Designing a nanobody against an RNA-binding S4 domain

An aspartate sits in a loop just past a helix, bringing a negative charge to a site that also includes hydrophobic side chains and a stretch of strand. It belongs to the target, an RNA-binding S4 domain-containing protein from an Erysipelotrichia bacterium.

Target sequence: MIVKINTEYIELQQFLKLTDWISSGGEAKIAVKKLKIKIDGAEENRRGRKIYPGSIVEIENKKYEVK

Starting nanobody: QVQLQESGGGVVGPGGSLRLACAFSGRGASSLNMAWFRQTPGEERDFVAAINPSGGFSSYGDFVEGRFTITRDNAKNTVNLQMNFLKPEDTADYYCAAGPLVMRTSNADYWGQGTQVTVSS

The predicted pose of the binder on its target:
């Protein structure tokens, strides 16, 4: 799946909301600890993690390319 | 309380382009995620694309393959889907949807009436 951003970056909590993994920002703290999340192959559990164009995000078995 | 109205559907040849529009209105509509879905008769609605309230973040279903672009203009209360390199497989009714969650039909709160896109030789 492709995610396009027109800003310098997208934070992981914004990404989770955009991709329907959470319904509100308030859920992000728990979700980043519960979900298996990798950014560019490295595990990530911080809701404020900045994701830049060119990164690959994996959440559980789903893969997203940020552009 | 939120109302959605699609337009811009029509008939085009393979490889052609169409630009769909979704006019939205109602309290809080500019703060909702918006999405496009499509449906062929007898099938479930398939996710096409979604865009966040500011228009800065968008997502696309895999079948889009870079051919479609979703954009949003809150000053004009519109969401657009630019559809390029259309294929016969893109023939469907296209629906605008809105809500806090929009990537699944069961999650979207508001729906438009749909606009037909037909791609034929």
């Amino acid at each position: 799946m492709i995610v396009k951003i027109n800003t310098e970056y997208i934070e992981l909590q914004q990404f989770l909301k955009l991709t329907d993994w959470i319904s509100s920002g308030g859920e992000a703290k728990i979700a980043v600890k519960k979900l298996k999340i990798k950014i560019d192959g490295a595990e990530e559990n911080r809701r404020g993690r900045k994701i830049y164009p060119g990164s690959i995000v994996e959440i559980e078995n789903k893969k997203y390319e940020v552009k | 309380q939120v109302q959605l109205q699609e337009s811009g559907g029509g008939v085009v040849g393979p490889g052609g382009s169409l630009r769909l529009a979704c006019a939205f209105s109602g309290r809080g509509a500019s703060s909702l995620n918006m999405a496009w879905f499509r449906q062929t008769p007898g099938e479930e609605r398939d996710f096409v694309a979604a865009i966040n309230p500011s228009g800065g973040f968008s997502s696309y279903g895999d079948f889009v393959e870079g051919r479609f672009t979703i954009t949003r203009d809150n000053a004009k209360n519109t969401v657009n889907l630019q559809m390029n390199f259309l294929k016969p497989e893109d023939t469907a009714d296209y629906y605008c949807a809105a809500g806090p969650l929009v990537m699944r039909t069961s999650n979207a709160d508001y729906w438009g009436q749909g606009t037909q896109v037909t791609v034929s030789s």

All structures and outcomes here come from computed models of the complex, with nothing measured. Residues are numbered sequentially along each chain, without an antibody numbering scheme. Each trial edits the nanobody and is compared with the parent sequence, the best design up to that point. The starting nanobody has no reliably modelled position on the target.

What does Ser58Glu do in CDR2? Predicted binding is greatly improved. A credible complex appears, with the backbone of Glu58 hydrogen-bonded to that of target Lys4. Serine could make that bond too, so it does not explain the gain, though an acidic side chain may suit the nearby lysine. The edit enters the parent sequence.

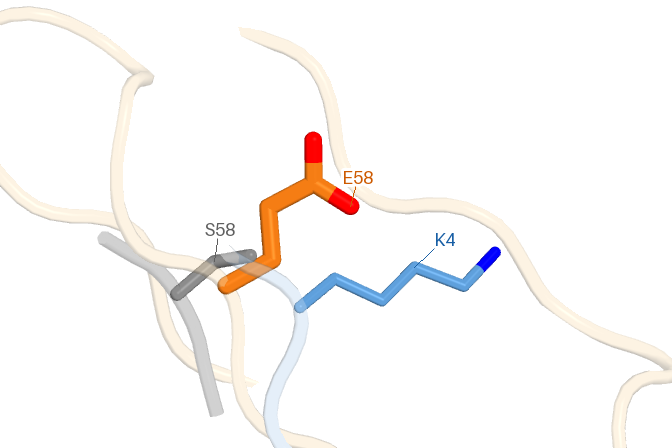
Ser58Glu beside target Lys4, with the old side chain gray, the new one orange and target residues blue. Throughout, dashed lines are the polar contacts of just the one model drawn; only those that persist from model to model count as bonds in the text.

How does Asn33Ser/Phe57Tyr/Leu101Ser, spanning all three CDRs, fare? The predicted effect is strongly negative, and the model no longer places the nanobody reliably. In the parent, Asn33 grazes target Leu18, Phe57 nestles among Val3, Ile5, Ile10, Phe15 and Leu18, and Leu101 rests against Asp20 and Ser23. A hydroxyl may be unwelcome in the oily surroundings of Phe57, but no edit can be singled out.

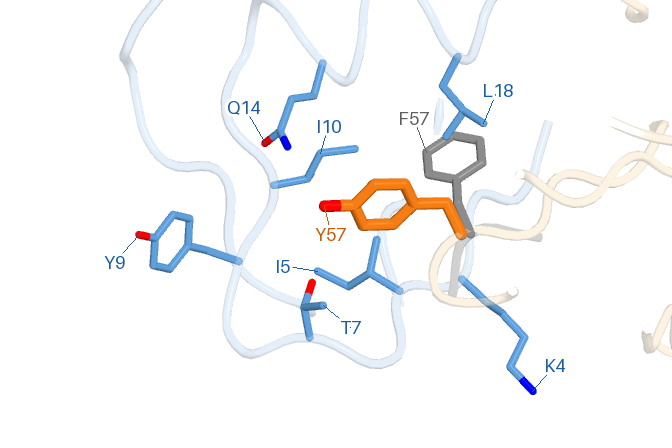
Phe57Tyr with target Lys4, Ile5, Thr7, Tyr9, Ile10, Gln14 and Leu18.

What comes of Ser59Leu in CDR2? Predicted binding is reduced. Serine only brushes target Met1, Ile2 and Val3, whereas leucine presses against Met1 and Tyr64. That looks chemically suitable, but the backbone of binder Arg104 loses its hydrogen bond to target Asp20, and the new packing apparently brings no net benefit here.

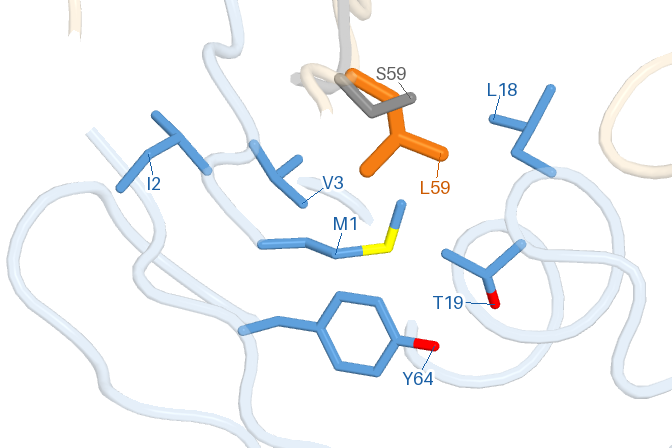
Ser59Leu with target Met1, Ile2, Val3, Leu18, Thr19 and Tyr64.

And Gly56Leu, in the same loop? The modelled interaction gets much weaker. Leucine keeps glycine's backbone bond to target Asn6 and adds contact with Thr7. Binder Phe57 trades Val3 for Thr7 and Gln14, Glu58 replaces Tyr60 against target Lys4, and the Arg104 bond goes. These shifts do not clearly account for so large a drop.

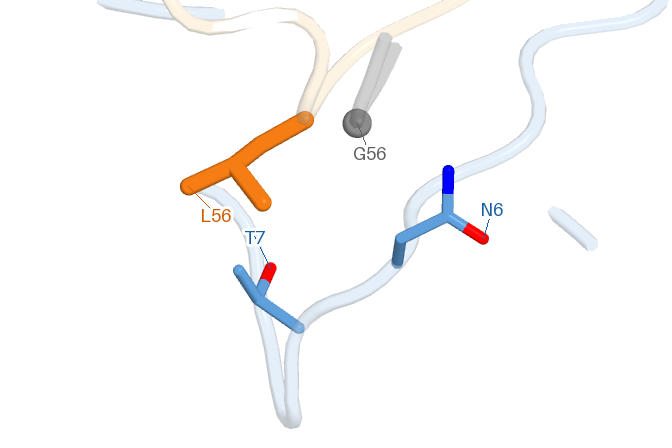
Gly56Leu with target Asn6 and Thr7.

What happens with Met103Gln in CDR3? It is predicted to impair binding severely. Methionine lies against target Met1, Thr19 and Asp20, with its backbone bonded to Asp20. Glutamine gains a hydrogen bond to the backbone of Leu18 but leaves Met1, while contacts shift elsewhere. A polar amide is probably a poor substitute in this partly hydrophobic spot.

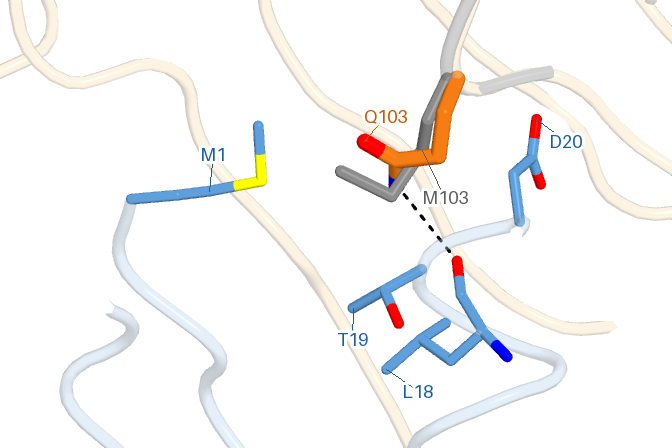
Met103Gln with target Met1, Leu18, Thr19 and Asp20.

How does Leu101Asn, also in CDR3, compare? Predicted binding is reduced. Leucine covers target Asp20 and Ser23, while asparagine reaches only Asp20, and the Arg104 bond is again lost. In this model the amide seems to give up packing without finding a hydrogen-bond partner.

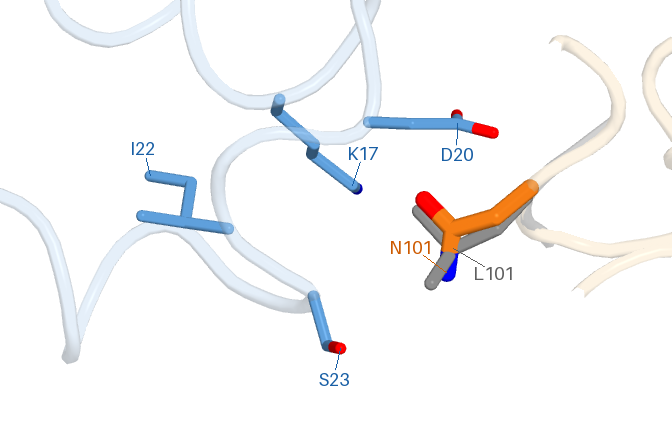
Leu101Asn with target Lys17, Asp20, Ile22 and Ser23.

What is the effect of Phe57Leu? The modelled interaction weakens sharply. Leucine retains target Val3, Ile10 and Leu18 and picks up Gln14, but loses Ile5 and Phe15. New bonds from binder Gly55 and Glu58 to target Asn6 do not rescue it. The smaller side chain probably fills the space between strand and helix less well than the ring.

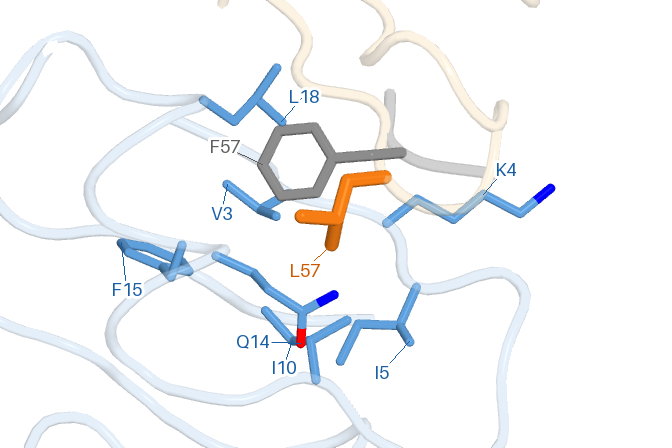
Phe57Leu with target Val3, Lys4, Ile5, Ile10, Gln14, Phe15 and Leu18.

What about the combination Gly56Leu/Ser59Leu/Leu101Asn? Predicted binding is improved, although each edit was unfavorable alone. Leu56 again meets target Thr7, and Leu59 now reaches Leu18 and Thr19 as well as Met1 and Tyr64. Asn101 hydrogen-bonds to Asp20, Ser23 and the backbone of Ile22, which suits this polar loop. The edits may jointly favor a slightly different seating. The Arg104 bond is lost here too, so it cannot alone explain the earlier setbacks. All three edits join the parent sequence.

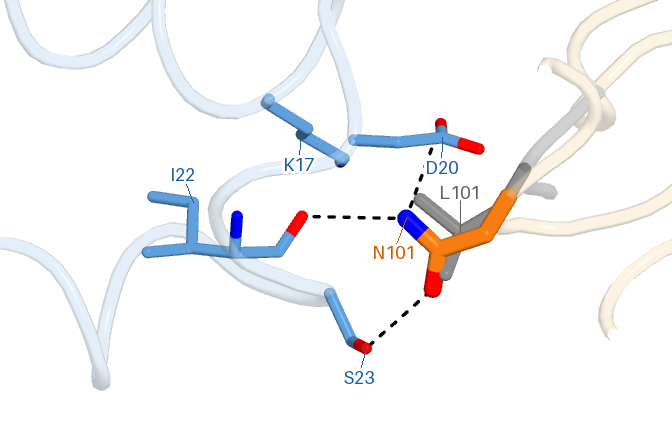
Leu101Asn, as part of the combined edit, with target Lys17, Asp20, Ile22 and Ser23.

Where does Leu56Gly/Asn101Glu/Val102Gly lead? Predicted binding falls steeply. Gly56 gives up target Thr7, and Glu101 loses asparagine's hydrogen bonds, only skimming Asp20, which may repel it. Gly102 keeps valine's backbone bond to Asp20. The cost cannot be divided among the edits.

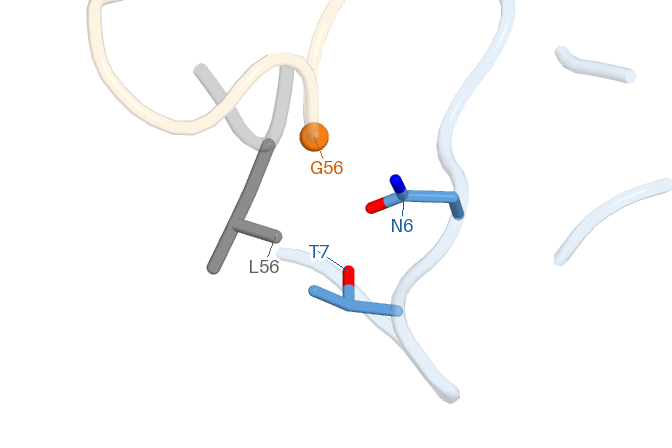
Leu56Gly with target Asn6 and Thr7.

How does Asn52Phe/Glu58Tyr/Met103Leu turn out? The predicted effect is heavily negative, leaving no trustworthy complex. In the parent, Asn52 lightly touches target Leu18, Glu58 lies along Lys4 and hydrogen-bonds to Asn6, and Met103 spans Met1, Thr19 and Asp20. The added rings might crowd CDR2, but the cause is unresolved.

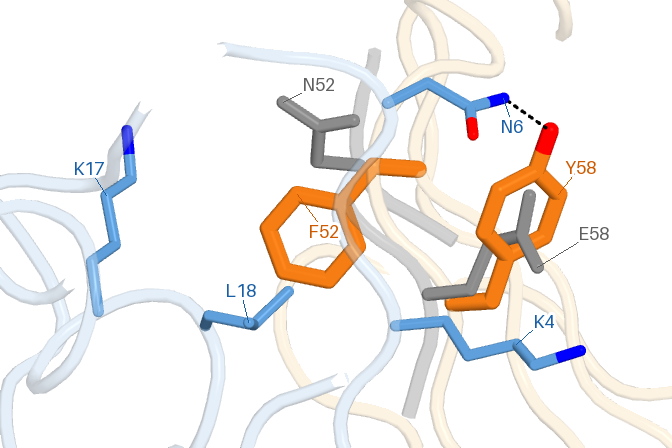
Glu58Tyr and Asn52Phe with target Lys4, Asn6, Lys17 and Leu18.

What follows from Leu56Asp/Phe57Trp/Glu58Asp? Predicted binding is greatly reduced. Asp56 keeps leucine's contacts, and Trp57 keeps most of phenylalanine's while hydrogen-bonding to target Thr7. The shorter Asp58 loses both the packing against Lys4 and the bond to Asn6, and binder Leu59 leaves target Leu18. Lost reach and hydrophobic contact may both contribute.

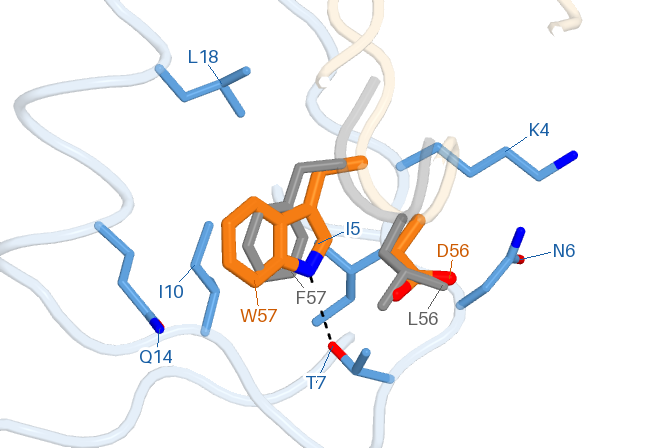
Phe57Trp and Leu56Asp with target Lys4, Ile5, Asn6, Thr7, Ile10, Gln14 and Leu18.

What does Leu56Gly/Glu58Ser/Asn101Thr bring? The modelled interaction gets weaker. Gly56 and Ser58 keep their backbone bonds but lose the other contacts with target Lys4, Asn6 and Thr7. Thr101 still sits against Asp20 and Ser23, without asparagine's hydrogen bonds. Any of these losses could matter.

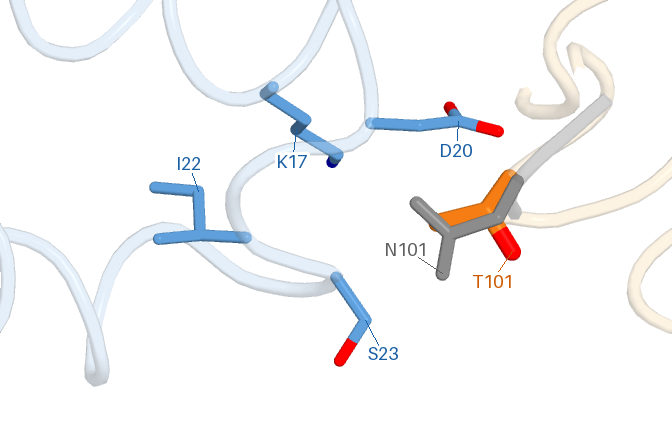
Asn101Thr with target Lys17, Asp20, Ile22 and Ser23.

And Leu56Gly by itself? It is predicted to impair binding greatly. The bond to target Asn6 survives, but contact with Thr7 disappears. Binder Phe57 slips from Thr7 and Gln14 back toward Val3, and Leu59 loses Leu18. Leu56, harmful in an earlier parent, now appears to help seat its neighbors.

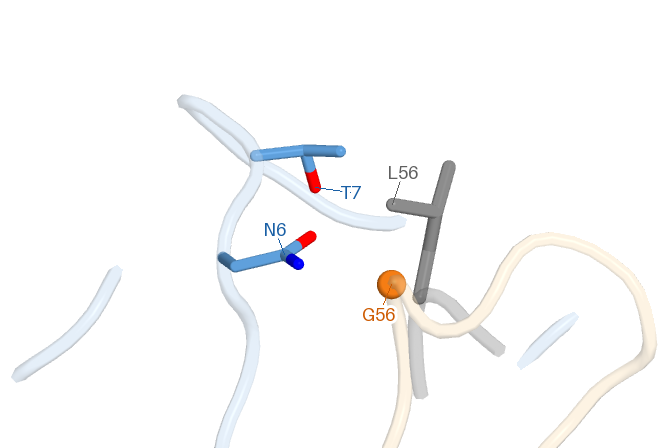
Leu56Gly alone, with target Asn6 and Thr7.

What does Pro100Glu do in CDR3? Predicted binding is essentially unchanged. Proline makes only glancing contact with target Asp20 and Ser23, and glutamate with Ser23 alone, suggesting a peripheral position. The parent sequence keeps proline.

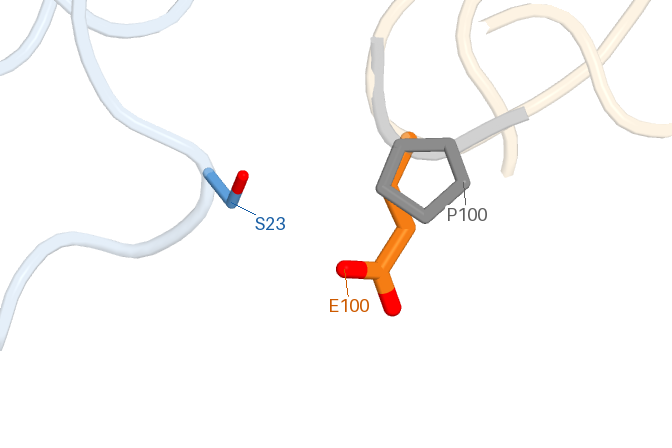
Pro100Glu with target Ser23.

How does Arg104Thr fare in that loop? The predicted effect is positive. Both side chains merely graze target Asp20, so arginine has no salt bridge to lose. The backbone of binder Leu56 gains another hydrogen bond to target Asn6. The benefit may be indirect, since local contacts do not explain it. Thr104 is carried forward.

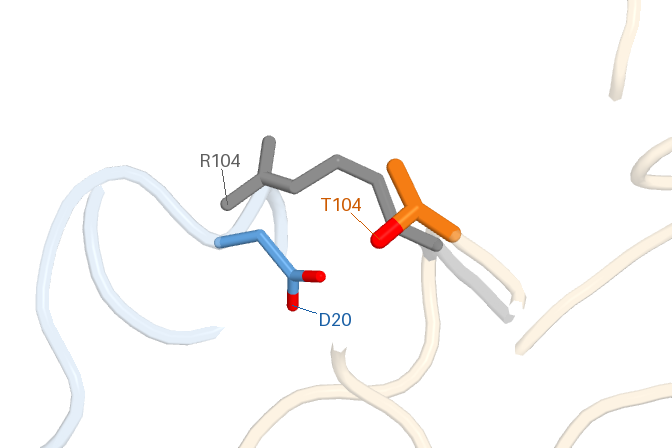
Arg104Thr with target Asp20.

What is the result of Met103Lys? Predicted binding is reduced. Lysine preserves methionine's contacts with target Met1 and Asp20, including the backbone bond, but loses Thr19. Its positive charge also approaches target Lys62, and repulsion may outweigh any attraction to Asp20.

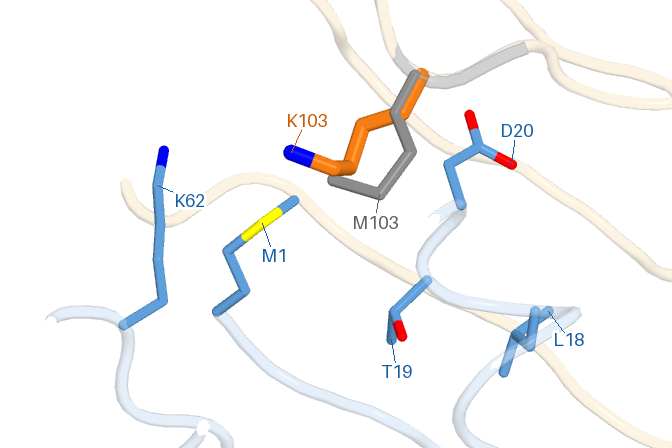
Met103Lys with target Met1, Leu18, Thr19, Asp20 and Lys62.

The best design overall carries Gly56Leu/Ser58Glu/Ser59Leu/Leu101Asn/Arg104Thr. It has a confidently modelled interface and far better predicted binding than the start.

Final nanobody: QVQLQESGGGVVGPGGSLRLACAFSGRGASSLNMAWFRQTPGEERDFVAAINPSGLFELYGDFVEGRFTITRDNAKNTVNLQMNFLKPEDTADYYCAAGPNVMTTSNADYWGQGTQVTVSS

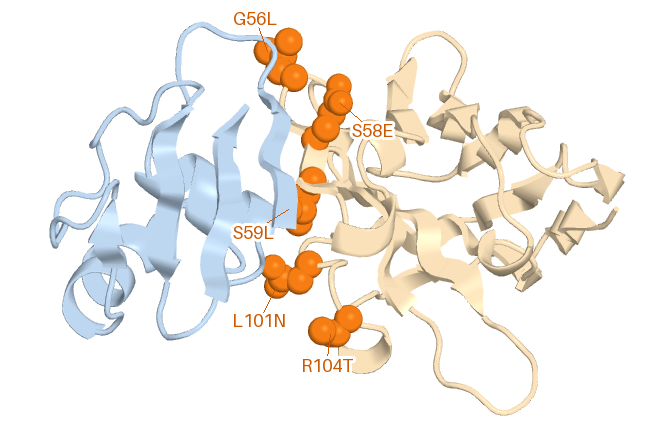
The final complex, with the target pale blue, the binder pale orange and side chains that differ from the start as orange spheres.

What does this target want from a binder? The predictions favor a backbone running along its first strand and the following loop, with binder positions 56, 58 and 60 bonded to target Asn6, Lys4 and Ile2. They favor phenylalanine at 57 against Ile5, Ile10 and Leu18, and glutamate at 58, long enough to reach Lys4 and Asn6. Leucines at 56 and 59 and asparagine at 101 are favored together, the leucines for packing and the amide for bonding to the Asp20 loop. That aspartate also accepts backbone bonds from binder Val102 and Met103, while framework Phe47 and Asp62 meet target Met1. Threonine is preferred to arginine at 104, and position 100 tolerates glutamate.

The models argue against shrinking Phe57, putting a polar or positive side chain at 103, or removing Leu56 once its partners are in place. More tentatively, they disfavor an acid at 101 and a shorter side chain at 58.